Mutations in an antibody Fv designed against a PilZ domain-containing protein

The target was a PilZ domain-containing protein from Pseudomonadota: MNTEYRRAKRRKVGYNIEVLDTMTGQVIGKLSNLSETGMLLILGQPLTSDALFQLRFSLPDDAGHTRMVEVGAHELWSDEAAAPGQVWTGFRFIDVAPEDVAFIRGWVDAPGSQYV

The starting Fv had these heavy (HC) and light (LC) chains, each numbered sequentially: VH: EVQLVESGGGLVQPGGSLRLSCAASGFTFRRFIDNWVRQAPGKGLEWVGEIKTKLGIETTHYAESVKGRFTISRDDSKNSLYLQMNSLKTEDTAVYYCAREPNAKAAFFGGGEDDEPWGQGTTVTVSS VL: DIVMTQTPLSLSVTPGQPASISCKSSQSLVDSDGFRNLNWVLQKPGQSPQRLIYEAPYLFSGVPDRFSGSGSGTDFTLKISRVEAEDVGVYYCMQTLEGHTFGQGTKLEIK

Predicted starting complex, target first:
């Protein structure tokens, strides 16, 4: 199928969604875009390169209620952002419950979404 | 519109030097790996070298055939890429292209998936 | 150094028929993060090269869906499901694991 040879869609995040590191209890940054395979964050400081993280964030569901999602993720890429001290950091998902993958896919595919 | 334009080619004698330039314009994403690629008359493409910047640090990597003779540099304030060619040989005769490629991992997260242009090429002829 | 070998070196195809080009590397192109460091490049007659596929199998923006890339490790394939006149040119595979190395190129012609 031709769609297998294109990357998964990545929805731009138009509002403030904080991402928490569950192992430290600290908010590490804000979500910039999201797909079923991973997410791009903007952080206030660099993280340990190539490390594994357990991360948590919340998205609105179809009813407008907040649903919490927790992912295991591998920090795959980082680079300097335009603002001093800020860092783009990409996380590839390595452990997400199947129902949460389906939920993320639905959120990404929502009508009127903007994609990267 | 994104664009790369090479310049500085010409005729030079063996053992001579030449400096190529590549002017970039229209790019909105800055996380690229800049490359020089050449094509000898009637031959295939041959990679010459790359320059990339990560977290403020530039690194370069060269094909074995040009290592020690060619130097790639970049001037972000002028949006320009350079290839300094020293100790030129007749086998360096080719059309030289500059090309930008997105960092592969950055592309995974939605950066640089658009087709990045190659320049039109500039011709270097090394002949006595 | 990584050696890239393409087959065939020349291909003549009737319009509307499929085409397939093989590329083999002297070592695995899969890195520690699982990325397949193999790209495909097309050079149409009289033009500068253009990218088709990155990190096989992914298509660059604007590349028609009739193109597909597959493979992993040392063996990679570019396929065109239905060749059109605009597809003529020379196709190169290119490894990006350690610097870059092009294959020899495969010239595609319409017969």
């Amino acid at each position: 199928m031709n769609t297998e040879y294109r990357r998964a869609k990545r929805r731009k995040v138009g509002y403030n969604i904080e991402v928490l590191d569950t192992m430290t209890g600290q908010v590490i940054g804000k979500l910039s875009n999201l797909s079923e395979t991973g997410m791009l964050l903007i952080l206030g400081q660099p993280l340990t390169s190539d490390a594994l993280f357990q991360l948590r964030f919340s998205l609105p569901d179809d009813a407008g209620h907040t649903r919490m999602v927790e992912v295991g993720a591998h920090e795959l890429w980082s680079d300097e952002a335009a603002a001093p001290g800020q860092v783009w950091t990409g996380f590839r998902f390595i452990d997400v419950a199947p129902e949460d993958v389906a939920f993320i896919r639905g959120w990404v595919d929502a009508p009127g979404s903007q994609y990267v | 519109e994104v664009q790369l334009v090479e310049s500085g080619g010409g005729l030079v004698q063996p053992g001579g030097s030449l400096r190529l330039s590549c002017a970039a314009s229209g790019f909105t994403f800055r996380r690229f790996i800049d490359n020089w690629v050449r094509q000898a008359p009637g031959k295939g493409l041959e990679w010459v070298g790359e320059i990339k910047t990560k977290l403020g640090i530039e690194t370069t990597h060269y094909a074995e055939s040009v290592k020690g003779r060619f130097t790639i540099s970049r001037d972000d304030s002028k949006n320009s890429l350079y290839l300094q060619m020293n100790s030129l040989k007749t086998e360096d005769t080719a059309v030289y292209y500059c090309a930008r490629e997105p960092n592969a991992k950055a592309a995974f997260f939605g950066g640089g998936e658009d087709d990045e242009p190659w320049g039109q090429g500039t011709t270097v002829t090394v002949s006595s | 150094d990584i050696v890239m070998t393409q087959t065939p070196l020349s291909l003549s195809v009737t319009p509307g028929q499929p085409a397939s080009i093989s590329c083999k590397s002297s070592q695995s192109l899969v890195d520690s993060d699982g990325f397949r460091n193999l790209n495909w490049v097309l050079q149409k007659p009289g033009q500068s090269p253009q990218r088709l596929i990155y990190e096989a199998p992914y298509l660059f923006s604007g590349v028609p869906d009739r193109f597909s890339g597959s493979g992993s490790g040392t063996d990679f394939t570019l396929k065109i499901s239905r060749v059109e006149a605009e597809d003529v040119g020379v196709y190169y595979c290119m490894q990006t694991l350690e610097g870059h190395t092009f294959g020899q190129g495969t010239k595609l012609e319409i017969k």

All structures, and all gains or losses in binding, were computed rather than measured.

The first variant placed aspartate at HC Phe108, which lay against target Arg7, Leu76 and Arg92 and made a backbone hydrogen bond to target Arg10. Predicted affinity fell. No reliable pose emerged, so it could only be inferred that a negative charge, even near arginines, was a poor substitute for the ring's packing.

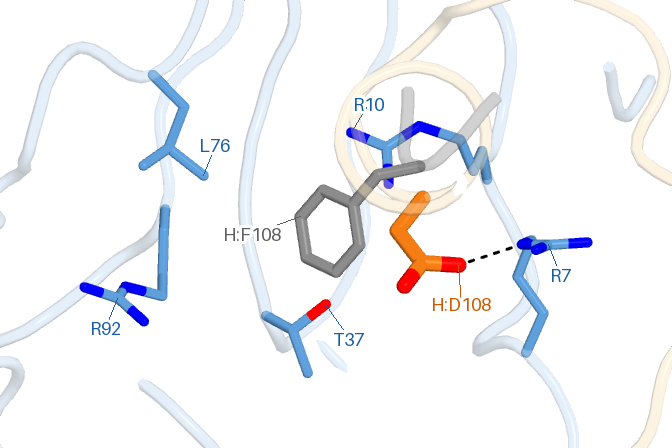
Aspartate (orange) in place of HC Phe108 (gray), with target residues including Arg7, Arg10, Leu76 and Arg92 in blue. Only one of the repeated predictions is pictured each time, with dashes for its possible hydrogen bonds; the text goes by what most predictions agree on, which may be fewer bonds.

Tryptophan was next tried in place of LC Asp33, which touched target Leu76, hydrogen-bonded through its backbone to target Arg92 and sat near the like charge of target Asp50. The variant ranked worse than the starting design. Its pose was uncertain, but the bulky indole may have cost more than removing the repulsion saved.

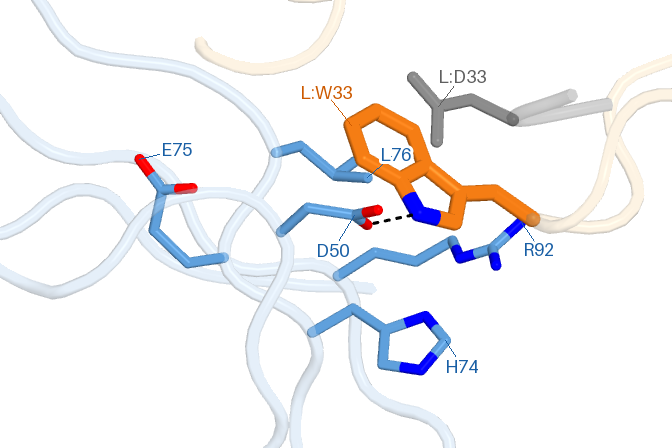
Tryptophan in place of LC Asp33, with target Asp50, Leu76 and Arg92.

In CDR-H2, phenylalanine replaced HC Leu55, which rested on target Asp79. Predicted affinity rose, and this variant became the running best. The new residue reached target Pro46, Ser78, Asp79, Glu80 and Val87, with a backbone hydrogen bond to Asp79. Its broader coverage probably outweighed some contacts lost in CDR-H3.

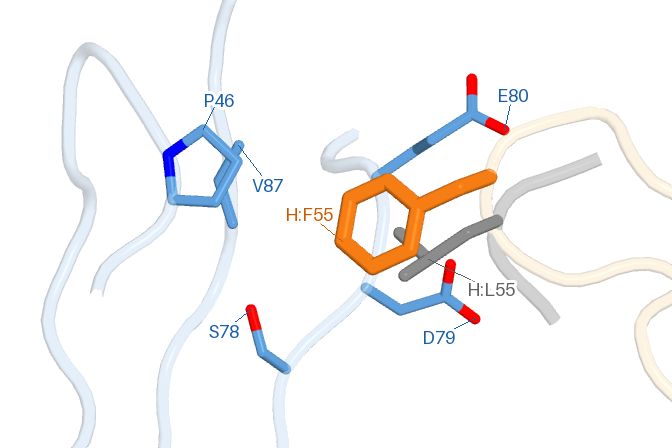
Phenylalanine in place of HC Leu55, with target Pro46, Ser78, Asp79, Glu80 and Val87.

On that background, threonine replaced HC Gly112, which grazed target Trp88, and leucine replaced LC Phe35, which packed against target Leu76. The pair was expected to hurt binding. The threonine made no lasting contact, the leucine only brushed target Arg92, and LC Tyr58 left target Arg6 and Arg7. Lost aromatic packing was a plausible cause, although neither mutation was tested alone.

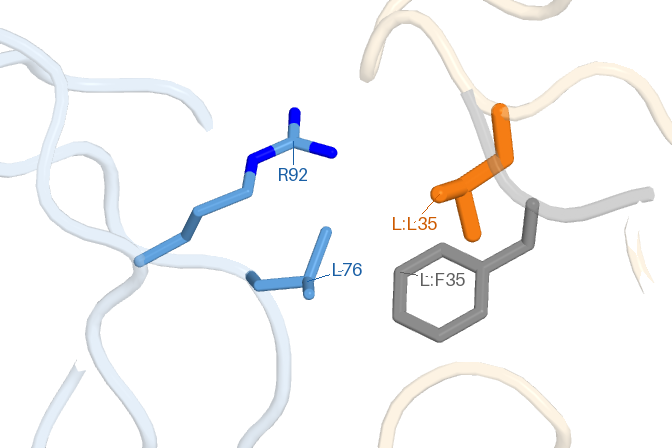
Leucine in place of LC Phe35, with target Leu76 and Arg92.

Another variant put isoleucine in place of HC Gly110 and tyrosine in place of HC Gly112. The former glycine skimmed target Arg7, Arg10, Asn33, Leu40 and Val116, and the latter target Trp88. Predicted affinity increased, and both mutations were carried forward. HC Ile110 settled against target Trp77 and Trp88, while HC Tyr112 found no steady partner. HC Arg31 also gained a salt bridge to target Asp79 and a hydrogen bond to the backbone of target Glu80. Covering the tryptophans with a nonpolar side chain may have helped, but the credit could not be divided.

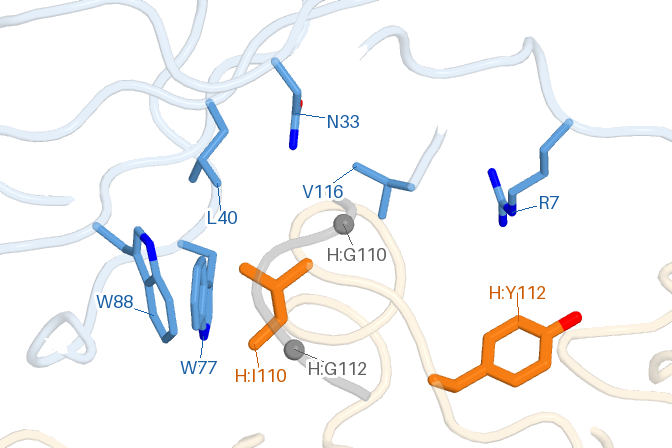
Isoleucine and tyrosine in place of HC Gly110 and Gly112, with target residues including Trp77 and Trp88.

Lysine in place of HC Ala106, which contacted target Trp77, was then combined with aspartate in place of LC Gly34, which had no stable contact. Predicted affinity decreased. The lysine stayed on target Trp77 and the aspartate scarcely reached target Arg92, but HC Arg31 lost its salt bridge to target Asp79, a possible cause of the decline.

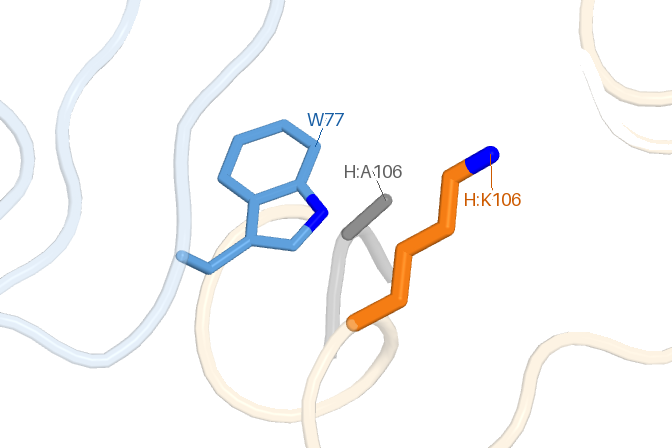
Lysine in place of HC Ala106, with target Trp77.

The same lysine was introduced alone at HC Ala106, beside target Trp77. This too ranked worse than the running best. Contact with the tryptophan persisted, while HC Arg31 let go of target Asp79 and Glu80. The long, positive side chain therefore seemed sufficient to disturb that arginine, perhaps by crowding or repulsion.

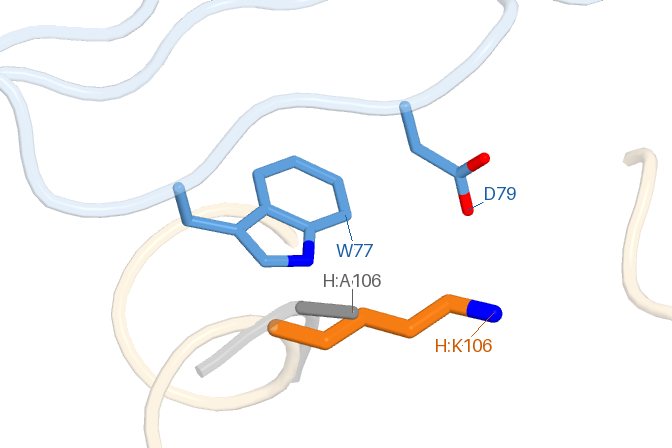
Lysine in place of HC Ala106, with target Trp77 and Asp79.

The next variant carried serine in place of HC Arg30, lysine in place of HC Arg31 and leucine in place of HC Ile110. HC Arg30 had no steady contact, HC Arg31 engaged target Asp79, Glu80 and Trp88, and HC Ile110 lay on target Trp77 and Trp88. Together the mutations were expected to help, giving a new running best. The serine remained free of the target, the lysine preserved the arginine's interactions, and the leucine kept only target Trp88. HC Phe55 picked up contact with target Pro46 again, but the contacts did not clearly explain the gain.

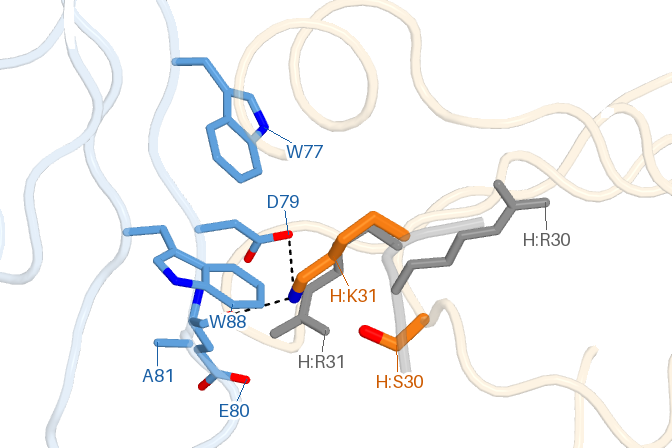
Lysine and serine in place of HC Arg31 and Arg30, with target residues including Asp79, Glu80 and Trp88.

Histidine then replaced HC Gly56, which lightly touched target Glu80. Predicted affinity fell. Although the histidine packed against that glutamate and hydrogen-bonded to it, HC Lys31 lost its packing on target Asp79 and Trp88. The new contact apparently came at the expense of more useful ones.

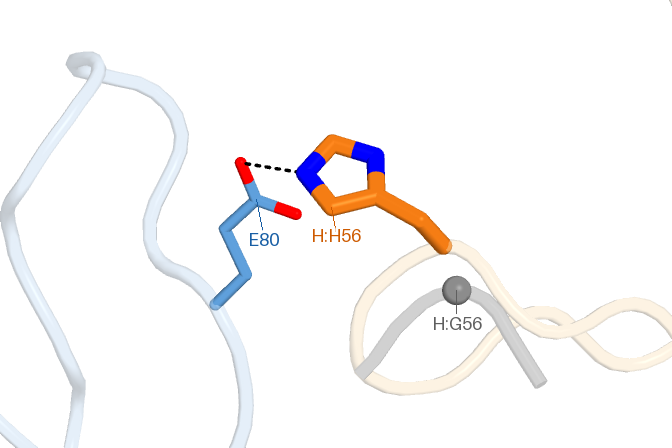
Histidine in place of HC Gly56, with target Glu80.

Lysine at HC Ala106 and aspartate at LC Gly34 were paired again on the newer running best, where the alanine met target Trp77 and the glycine grazed target Arg92. The combination ranked worse. HC Lys106 retained the tryptophan contact and LC Asp34 held none. HC Lys31 lost its salt bridge to target Asp79, suggesting that it was as vulnerable as the arginine had been.

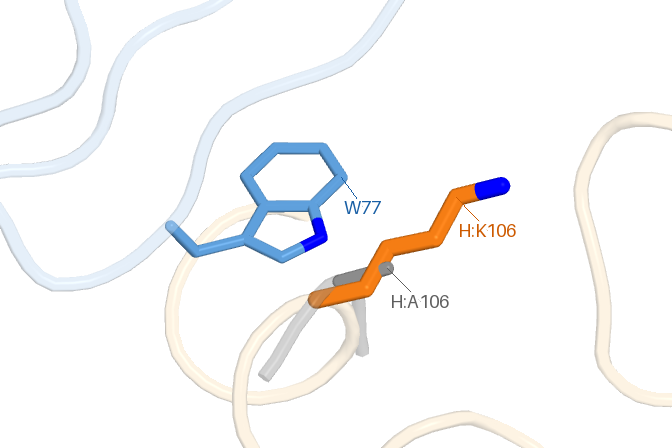
Lysine in place of HC Ala106, shown beside target Trp77.

A further variant introduced isoleucine at HC Phe109, valine at LC Pro57 and lysine at LC Tyr58. The phenylalanine sat among target Arg10, Met39, Leu76, Trp77, Gly90 and Phe91, with a backbone hydrogen bond to target Asn33. The proline brushed target Glu4 and Tyr5, and the tyrosine lay against target Arg6 and Arg7. Predicted affinity decreased sharply. The isoleucine reached target Leu40 but gave up target Arg10, Asn33, Met39 and Phe91. The valine packed against target Tyr5, and the lysine made no lasting contact. Losing either ring, or placing a positive charge near the arginines, could have been responsible.

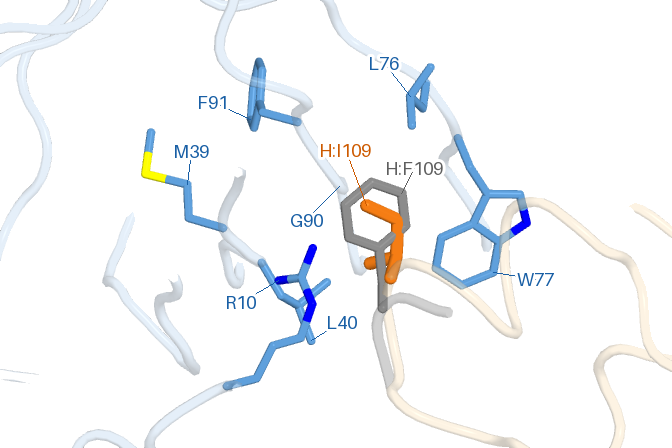
Isoleucine in place of HC Phe109, with target residues including Met39, Leu76, Trp77 and Phe91.

Lysine at HC Ala106, next to target Trp77, was also combined with aspartate at HC Phe108, which now touched target Arg7 and hydrogen-bonded to target Arg10. These mutations were expected to hurt. The lysine formed a salt bridge with target Asp79, and the aspartate did so with target Arg7 and Arg10, but HC Lys31 lost its hold on target Asp79 and Glu80. The new charge pairs, which carry a cost in shedding water, probably did not repay that loss and the removal of the ring.

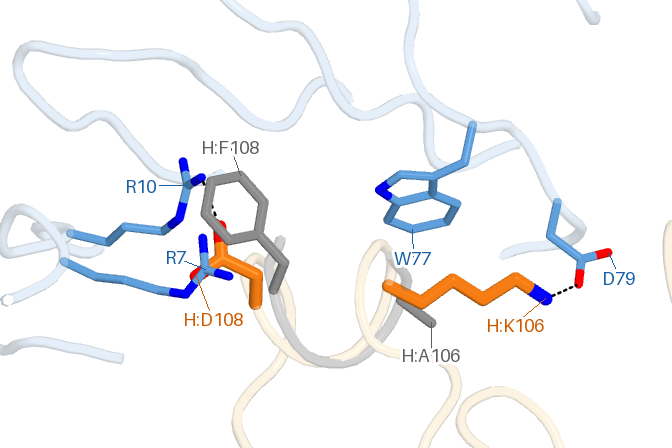
Aspartate and lysine in place of HC Phe108 and Ala106, with target Arg7, Arg10, Trp77 and Asp79.

Methionine in place of HC Asp34, which had no steady target contact, was tried with lysine in place of HC Ala106, the neighbour of target Trp77. The variant ranked far worse. The methionine stayed clear of the target and the lysine kept the tryptophan contact, but the pose shifted and HC Lys31 again released target Asp79 and Glu80. The larger decline hinted that HC Asp34 supported the binding loops indirectly.

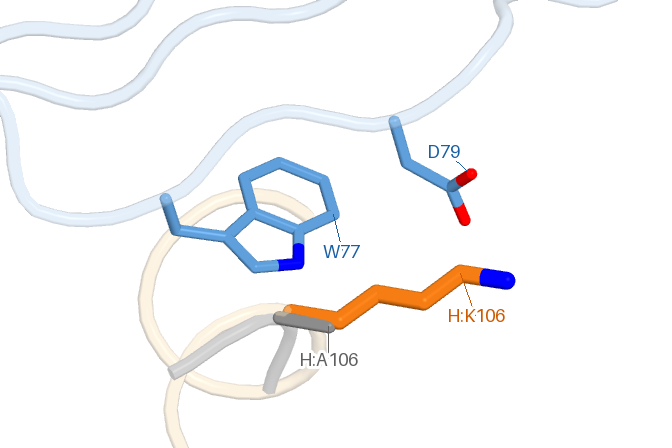
Lysine in place of HC Ala106, shown beside target Trp77 and Asp79.

Aspartate was tested alone in place of LC Gly34, which lay at the edge of target Arg92. Predicted affinity was essentially unchanged, and the running best was retained. A salt bridge formed with that arginine, its benefit perhaps offset by desolvation. This pointed to HC Lys106 as the likely liability in the earlier pairings.

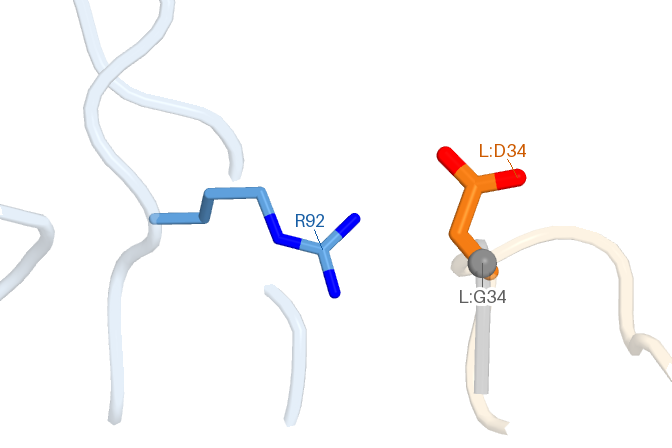
Aspartate in place of LC Gly34, with target Arg92.

The best design overall carried HC Ser30, Lys31, Phe55, Leu110 and Tyr112 with an unchanged LC. It ranked far better than the start and had a confidently modelled interface. Its sequence was: VH: EVQLVESGGGLVQPGGSLRLSCAASGFTFSKFIDNWVRQAPGKGLEWVGEIKTKFGIETTHYAESVKGRFTISRDDSKNSLYLQMNSLKTEDTAVYYCAREPNAKAAFFLGYEDDEPWGQGTTVTVSS VL: DIVMTQTPLSLSVTPGQPASISCKSSQSLVDSDGFRNLNWVLQKPGQSPQRLIYEAPYLFSGVPDRFSGSGSGTDFTLKISRVEAEDVGVYYCMQTLEGHTFGQGTKLEIK

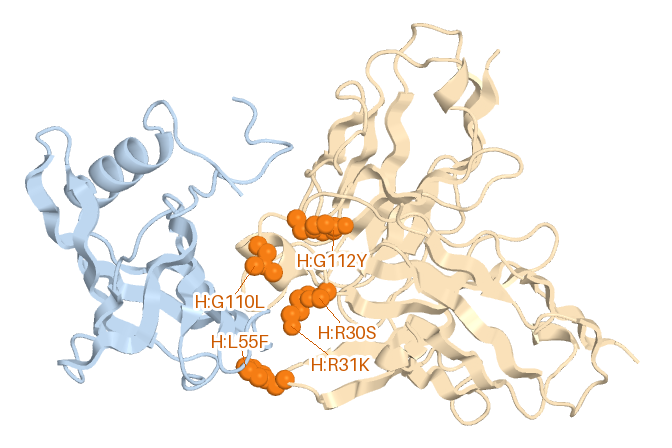
The final complex, with the target in pale blue, the binder in pale orange and the mutated side chains as orange spheres.

The predictions favored an aromatic ring at HC 55 across target Ser78 to Glu80, a positive side chain at HC 31 paired with target Asp79, and an aliphatic one at HC 110 against target Trp88, although the latter two were never isolated. They also favored keeping a small alanine at HC 106 beside target Trp77, phenylalanine at HC 108 against target Arg7, and aspartate rather than tryptophan at LC 33. Combined mutations suggested preserving HC Phe109 in the largely nonpolar patch around target Met39, Leu76 and Phe91, along with the rings of LC Phe35 and Tyr58. The changes to avoid were those that traded these rings for aliphatic or charged side chains, or that loosened the contact between HC 31 and target Asp79, as HC Lys106 and His56 did.